Interviewer: How does an antibody grip a surface made of charged side chains, small alanines and exposed backbone, where water competes for every polar group? That is the problem at this site on molybdenum cofactor biosynthesis protein 1 from Rhabditida, identified by orthology to a fruit fly protein.

The target sequence, possibly a single domain, is: MPAEGVPLNPHANLLTTDEIIQLAEIFAANGVEKIRLTGGEPTLRKDLVDIVARLSAIRGIRQIGLTTNGIVLARKLEQLVEAGLTKLN

The starting antibody Fv is: VH: QVQLVQSGAEVKKPGASVKVSCKASGYNFRRYLMNWVRQAPGQGLEWIGWIDPLIGDTKYNEKFKGRVTMTRDTSISTAYMELSRLRSDDTAVYYCATEARGTDQYLPYWGQGTLVTVSS VL: DIQMTQSPSSLSASVGDRVTITCKASQNINNYLAWFQQKPGKAPKALIYSASNLHSGVPSRFSGSGSGTDFTLTISSLQPEDFATYYCQQYRSQPDTFGQGTKLEIK

In silico complex, binder last:
Amino acid sequence: MPAEGVPLNPHANLLTTDEIIQLAEIFAANGVEKIRLTGGEPTLRKDLVDIVARLSAIRGIRQIGLTTNGIVLARKLEQLVEAGLTKLN
Amino acid sequence: QVQLVQSGAEVKKPGASVKVSCKASGYNFRRYLMNWVRQAPGQGLEWIGWIDPLIGDTKYNEKFKGRVTMTRDTSISTAYMELSRLRSDDTAVYYCATEARGTDQYLPYWGQGTLVTVSS
Amino acid sequence: DIQMTQSPSSLSASVGDRVTITCKASQNINNYLAWFQQKPGKAPKALIYSASNLHSGVPSRFSGSGSGTDFTLTISSLQPEDFATYYCQQYRSQPDTFGQGTKLEIK
Repeated sequence: MPAEGVPLNPHANLLTTDEIIQLAEIFAANGVEKIRLTGGEPTLRKDLVDIVARLSAIRGIRQIGLTTNGIVLARKLEQLVEAGLTKLN
Repeated sequence: QVQLVQSGAEVKKPGASVKVSCKASGYNFRRYLMNWVRQAPGQGLEWIGWIDPLIGDTKYNEKFKGRVTMTRDTSISTAYMELSRLRSDDTAVYYCATEARGTDQYLPYWGQGTLVTVSS
Repeated sequence: DIQMTQSPSSLSASVGDRVTITCKASQNINNYLAWFQQKPGKAPKALIYSASNLHSGVPSRFSGSGSGTDFTLTISSLQPEDFATYYCQQYRSQPDTFGQGTKLEIK
């Protein structure tokens, strides 16, 4: 586990941005290197680019994936790649 | 080709502040964290902190927290580090260096260094 | 903070020699270890990342090994341009910390 990364659900009514980052920091401290943003429609969060940028700055995190049910606009994908997105499913 | 060009040497008195600039070219400035590292004469390397030029977030070594401020201007691809309340033991060469996001987070590219001398 | 201890602090060697420099971390850093070369008056230059991967453009005579706490930089056949000071850096945990350096001098 987890070849595709530890799943995090960034749905706004489940976790705040700070809570998502805090969980990822705990996982990184315990040796996790891959995070996958999944569940619901993560592209609906207005702070998704900020979340990816903050995740990509965590020591030990080497891969950030996004799993989505919908189409990701090219402009949004470009911003996500700038922020450190490494995989799109 | 990646290039980091830093501002020139500075001489300061104790208690003053210094602001060092680092202009980046040859890559997308927003895709890499900008780190600052210093080296006192004849000594090793000491990490000061980083700024995320995309979102403006910073992380500082606790040794410098309260005295260091890192900023950037993305329109000119330039990062800044300001160190306040200078002491003689802040005399060092100050380097900017890039850090990859979401990959291996070592420091592949460095500026030429800026000597800051603090003397009474 | 994670302390990085290099040995030796300095060594003398001749062109053509095999040189080994070690770096020890005070706690497990997995493979989050880089090596740098620095010549007088110049910025550090990256050699190795992730303990064993050569940075782009670095000659194959440089190699790195190790994981966990014990790491080694090896220069298989020393060249005149290799006389410099070498630093390891851990980037597993902030603050990033560097070894104190190993000065490699011509014999």

Designer: The antibody has to match both helices and loops there. All structures and outcomes here are computed, and none is confirmed by experiment. H: and L: mark the antibody's heavy and light chains, residues without a prefix belong to the target, and numbering is sequential along each chain.

Interviewer: What does H:Arg101Leu do in CDR-H3?

Designer: The arginine hydrogen-bonds to Ser56 and the backbone of Glu82, and lies against Ser56, Ala83 and Gly84. Leucine is predicted to destabilize the complex severely. No reliable binding geometry emerges, so there are no new contacts to describe. The position probably needs arginine's reach and hydrogen-bond donors, and leucine offers neither.

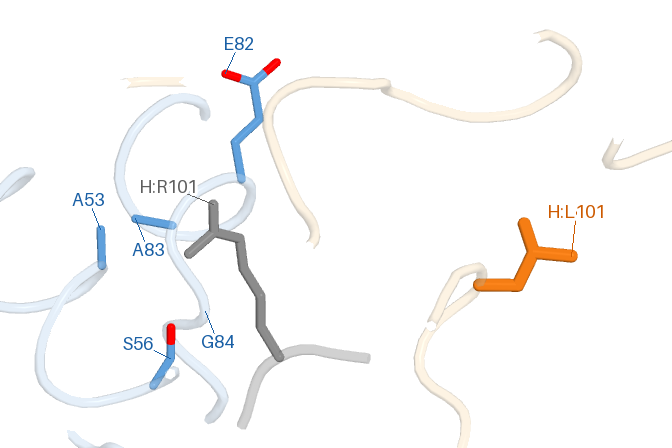
H:Arg101Leu is overlaid on the earlier pose near Ser56, Glu82 and Ala83, with the old side chain gray, the new one orange and target residues blue. These views use one predicted model apiece and draw its polar contacts as dashes; the discussion ignores those that don't recur across predictions.

Interviewer: How about H:Gly102Ser + L:Asn31Pro?

Designer: The CDR-H3 glycine forms a backbone-to-backbone hydrogen bond with Ser56, and the CDR-L1 asparagine bonds to Arg62. This variant comes out far behind in the prediction, with its placement uncertain. Proline removes a polar side chain and may distort its loop, but I cannot separate that from the serine's effect.

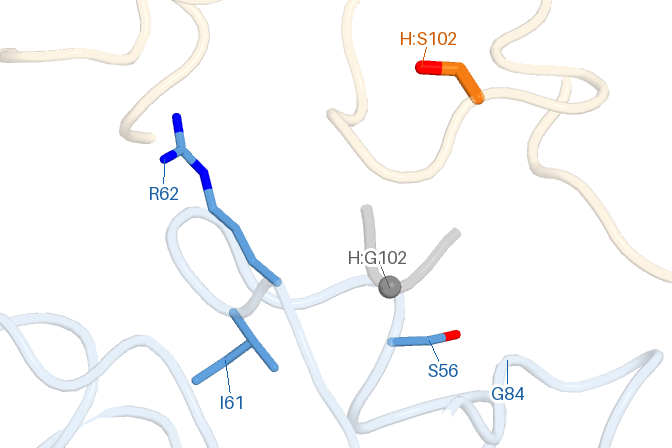
H:Gly102Ser is laid onto the earlier pose beside Ser56, Ile61, Arg62 and Gly84.

Interviewer: And H:Ile55Leu + L:Tyr32Gly?

Designer: H:Ile55, in CDR-H2, rests on the helix bearing Asp50, Ala53 and Arg54. L:Tyr32, in CDR-L1, covers Gly60 and Arg62 and hydrogen-bonds to Glu33 and the Gly60 backbone. Computed binding goes down sharply, and no dependable arrangement remains. Deleting an aromatic ring is chemically more drastic than exchanging isomers, though either mutation could contribute.

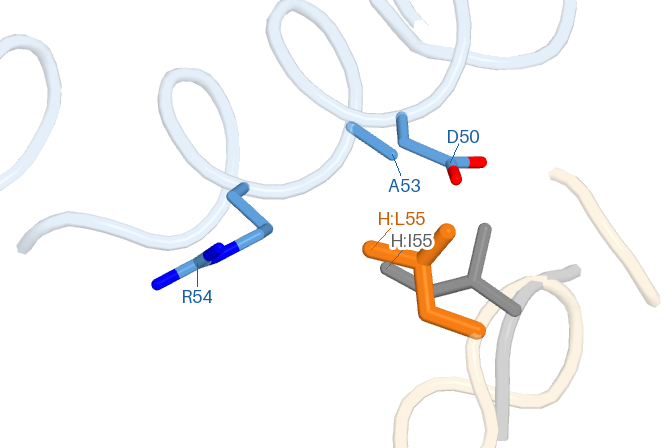
H:Ile55Leu appears on the earlier pose with Asp50, Ala53 and Arg54.

Interviewer: What happens with H:Arg30Gln + H:Glu99Pro?

Designer: Both original residues form salt bridges, H:Arg30 from CDR-H1 to Glu82 and H:Glu99 from CDR-H3 to Arg59. The pair underperforms badly in silico, leaving no trustworthy structure. The lost charges need not be the cause, since proline also restricts the backbone and could reshape CDR-H3 from its base.

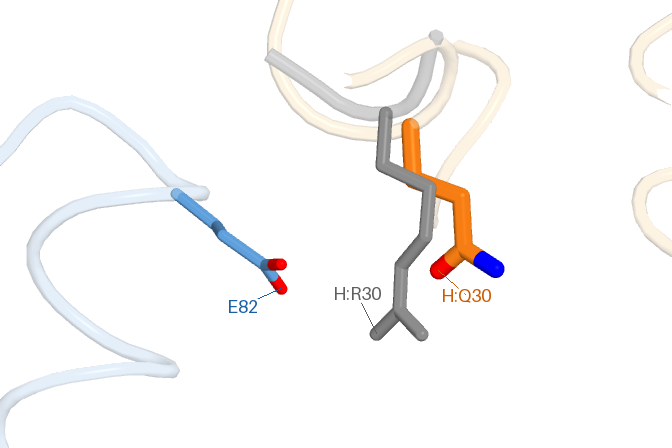
H:Arg30Gln is superimposed on the earlier pose next to Glu82.

Interviewer: What about H:Leu54Asp?

Designer: This CDR-H2 leucine sits against Ala83. With aspartate, computed binding goes down steeply, and the antibody has no settled position. A likely explanation is that a carboxylate is costly to strip of water beside an alanine, and nearby Glu82 may repel it.

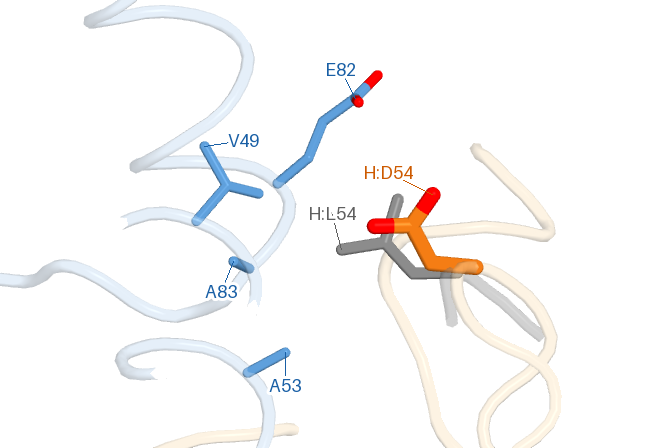
H:Leu54Asp is placed on the earlier pose among Val49, Ala53, Glu82 and Ala83.

Interviewer: How does H:Gln105Leu fare?

Designer: The CDR-H3 glutamine hydrogen-bonds to the backbone of Ser56, Ile58 and Gly60. The mutation is predicted to destabilize the complex greatly, so the starting sequence remains the working design. The variant's geometry is unresolved, but leucine has no amide, and it would presumably cover those backbone groups without satisfying them.

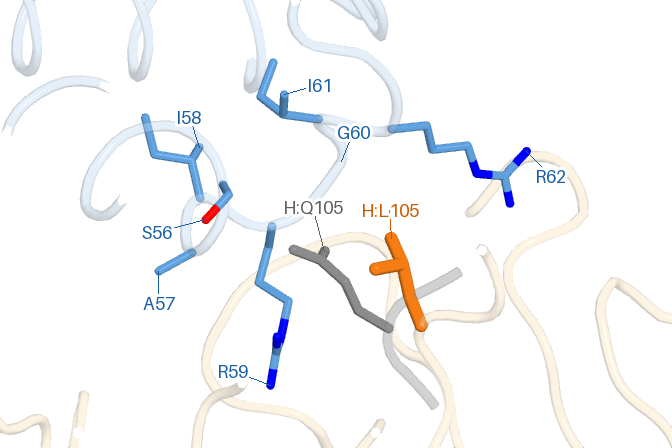
H:Gln105Leu is overlaid on the earlier pose along the stretch from Ser56 to Arg62.

Interviewer: What does H:Asp57Tyr do?

Designer: The aspartate, in CDR-H2, makes a salt bridge with Arg54. Tyrosine comes out ahead in the prediction and enters the working design. It both hydrogen-bonds to Arg54 and lies against it. Elsewhere, H:Leu54 gains contact with Glu82, and L:Arg92 bonds to the Arg59 backbone. An exposed salt bridge often yields little because water already solvates both partners, so a ring that covers the arginine while keeping a polar link may be worth more.

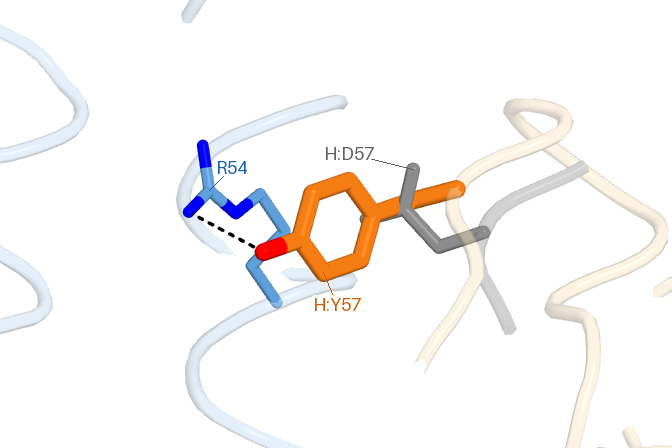
H:Asp57Tyr is shown with Arg54.

Interviewer: On that background, what about H:Arg31Phe + L:Arg92Ile?

Designer: H:Arg31, in CDR-H1, leans on Glu82, while L:Arg92, in CDR-L3, bonds to the backbone of Ala28 and Arg59. The variant underperforms the working design by a wide margin in silico and has no credible bound arrangement. Neither new side chain can donate a hydrogen bond, which may matter, but their individual effects are unknown.

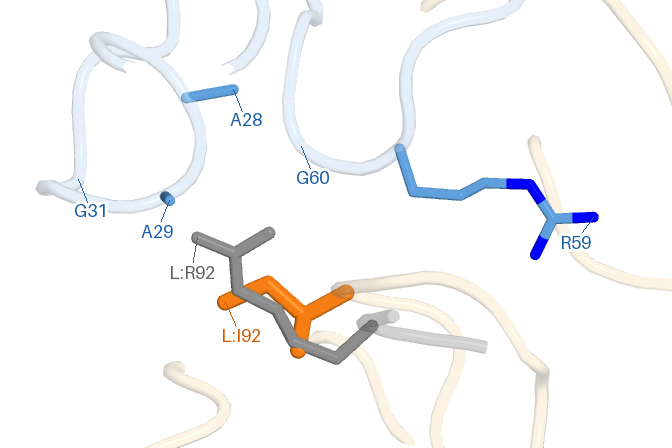
L:Arg92Ile is shown near Ala28, Ala29, Arg59 and Gly60.

Interviewer: And H:Arg30Phe?

Designer: That arginine pairs with Glu82. Computed binding is essentially unchanged, and the working design keeps arginine. Phenylalanine rests against Glu82, and H:Arg101 picks up a bond to the Ala53 backbone. The salt bridge therefore seems replaceable, at least by a large side chain that maintains contact.

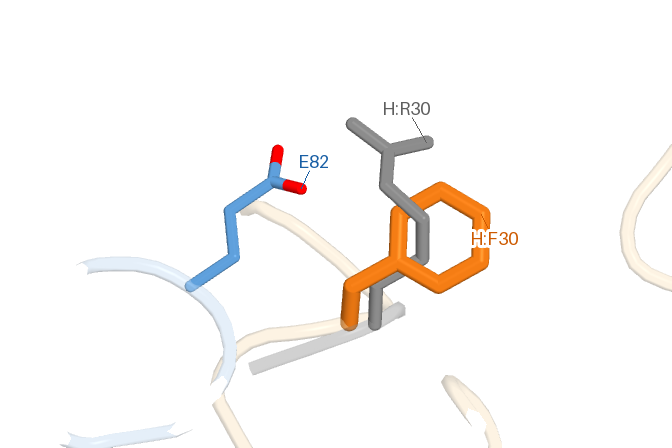
H:Arg30Phe is drawn beside Glu82.

Interviewer: What comes of H:Thr103Pro?

Designer: This CDR-H3 threonine only grazes Arg62. The variant comes out about level in the prediction and is not carried forward. Proline's backbone accepts a hydrogen bond from Arg62. The loop apparently tolerates rigidity here, although the added bond brings no clear benefit.

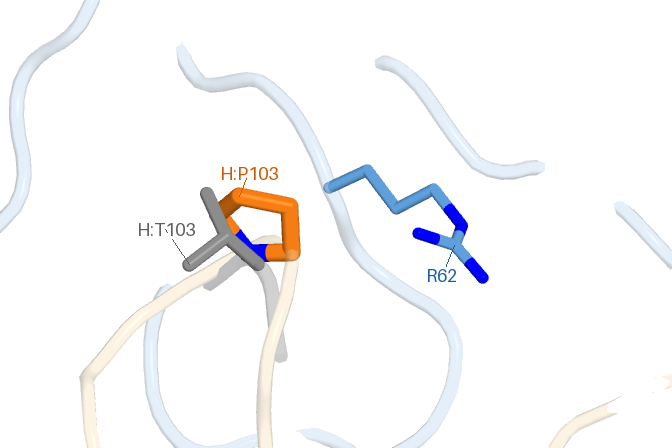
H:Thr103Pro is drawn with Arg62.

Interviewer: How about H:Leu54Arg + H:Tyr57Leu?

Designer: In CDR-H2, the leucine contacts Glu82 and Ala83, and the tyrosine covers and bonds to Arg54. Together the mutations are predicted to destabilize the complex strongly. H:Arg54 forms a salt bridge with Asp50, while H:Leu57 still touches the target's Arg54 but cannot hydrogen-bond to it. H:Ile55 loses Asp50 and Ala53, and H:Gln105 loses contact with Arg59. New bonds from H:Gln105 to the Ile61 backbone and from L:Ser50 to Arg62 do not compensate. My inference is that close fit along the helix matters more than added polar links.

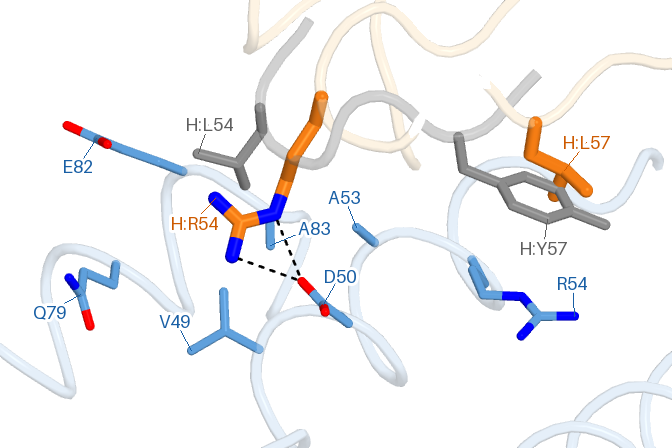
H:Leu54Arg + H:Tyr57Leu is shown with Asp50, Ala53, Arg54, Glu82 and Ala83.

Interviewer: What happens with H:Ile55Ser + L:Tyr91Ile?

Designer: The isoleucine spans Asp50, Ala53 and Arg54, and the CDR-L3 tyrosine bonds to Arg59 through its own backbone. This variant comes out behind in the prediction, though less drastically. Serine scarcely reaches Asp50, and L:Ile91 only brushes Arg59. H:Arg31 and H:Leu54 also lose contact with Glu82, as does H:Gln105 with Arg59. Serine may be too small to cover the helix, but the light-chain mutation could share the blame.

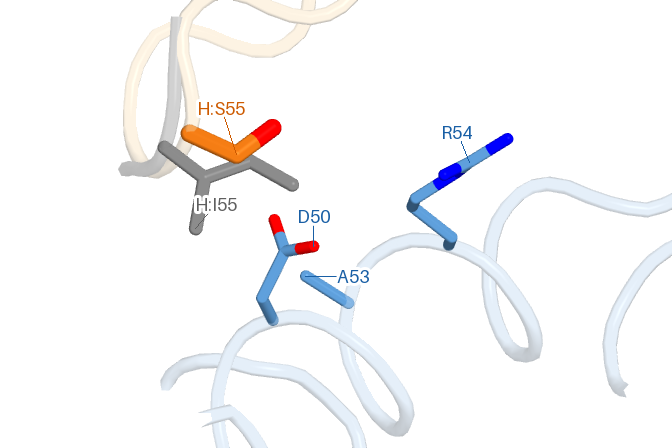
H:Ile55Ser appears beside Asp50, Ala53 and Arg54.

Interviewer: What about H:Arg101Ser?

Designer: In the working design, this arginine touches Ser56 and Ala83 and bonds to Ser56 and the Glu82 backbone. Computed binding goes down heavily. Serine makes no consistent target contact, the bond between H:Gly102 and Ser56 disappears, and L:Tyr91 and L:Arg92 lose their bonds to Arg59. Taken with the leucine result, this suggests that the long, polar arginine helps seat the wider interface.

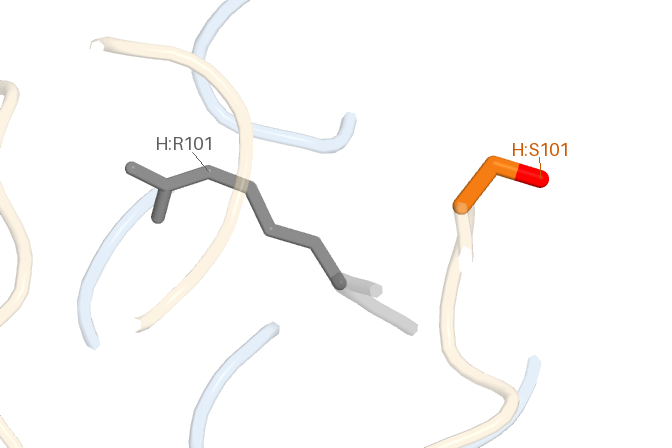
H:Arg101Ser is shown with the old binder laid onto the new pose and no target residue near enough to draw.

Interviewer: How does H:Gly102Leu + H:Thr103Asp fare?

Designer: The glycine has its backbone bond to Ser56, and the threonine has only marginal contact with Arg62. The pair outperforms the working design in silico, and both mutations are kept. Leucine preserves the backbone bond and nestles against Ser56, Ile61, Arg62 and Ile64. Aspartate meets Arg62 and forms a salt bridge. H:Arg101 gains a bond to the Ala53 backbone, H:Gln105 trades its bonds to the Ile58 and Gly60 backbone for Ala57, and L:Tyr32 loses its bond to Glu33. Leucine plausibly covers unused hydrophobic surface while aspartate matches the neighboring charge, but neither can be credited alone.

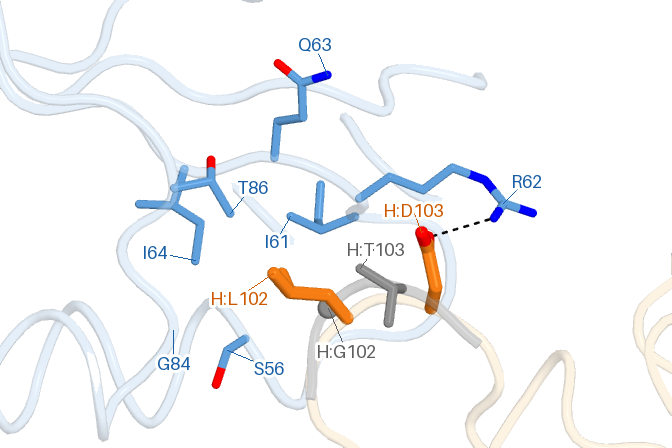
H:Gly102Leu + H:Thr103Asp is shown with Ser56, Ile61, Arg62 and Ile64.

Interviewer: And H:Glu99Lys?

Designer: That CDR-H3 glutamate forms a salt bridge with Arg59. Computed binding holds about steady, and the working design keeps glutamate. Lysine puts a positive charge near Arg59. Meanwhile, H:Gln105 loses its bond to the Ala57 backbone, L:Arg92 its bond to the Ala28 backbone, and L:Tyr32 its contact with Gly60. These contacts do not explain the tolerance. It does hint that losing this salt bridge is not the main trouble in H:Arg30Gln + H:Glu99Pro, though the backgrounds differ.

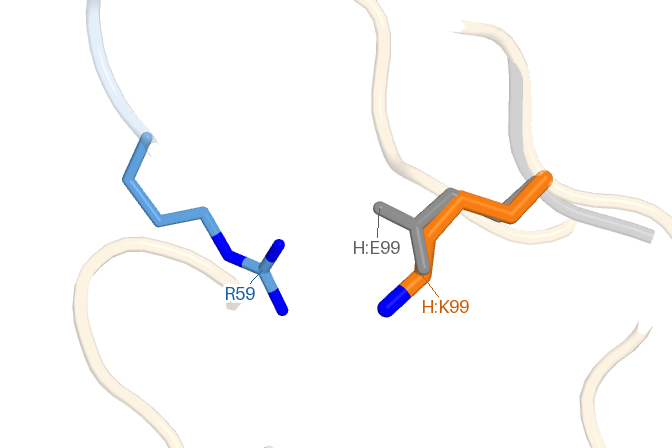
H:Glu99Lys is drawn next to Arg59.

Interviewer: Which design is best overall?

Designer: The one carrying H:Asp57Tyr + H:Gly102Leu + H:Thr103Asp. It comes out far ahead of the start in the prediction, with a confidently modelled interface that also includes a salt bridge from H:Lys59 to Glu25.

Its sequence is: VH: QVQLVQSGAEVKKPGASVKVSCKASGYNFRRYLMNWVRQAPGQGLEWIGWIDPLIGYTKYNEKFKGRVTMTRDTSISTAYMELSRLRSDDTAVYYCATEARLDDQYLPYWGQGTLVTVSS VL: DIQMTQSPSSLSASVGDRVTITCKASQNINNYLAWFQQKPGKAPKALIYSASNLHSGVPSRFSGSGSGTDFTLTISSLQPEDFATYYCQQYRSQPDTFGQGTKLEIK

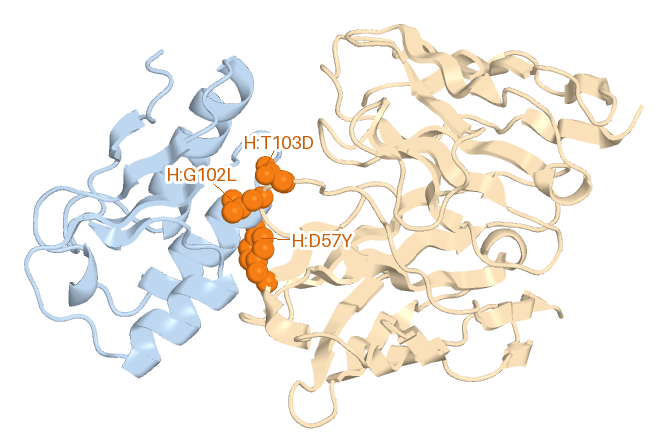
The whole final complex is shown with the target pale blue, the binder pale orange and the side chains that differ from the start as orange spheres.

Interviewer: So what does this target want from a binder?

Designer: The predictions favor a CDR-H3 that satisfies exposed backbone, with arginine at H:101 reaching Ser56 and Glu82, and glutamine at H:105 bonding around Ser56 and Ala57. Between them, they favor leucine at H:102 against Ile61 and Ile64, paired with aspartate at H:103 facing Arg62. In CDR-H2, they favor nonpolar side chains at H:54 and probably H:55, and tyrosine at H:57 to cover and hydrogen-bond to Arg54.

L:Tyr32, L:Tyr91 and L:Arg92 appear worth keeping around the loop from Arg59 to Arg62, although that evidence comes only from paired mutations. The salt bridges at H:30 and H:99 look negotiable. The predictions argue against replacing backbone-binding side chains with short or greasy ones, placing charge at H:54, and giving up close fit on the helix in exchange for a salt bridge.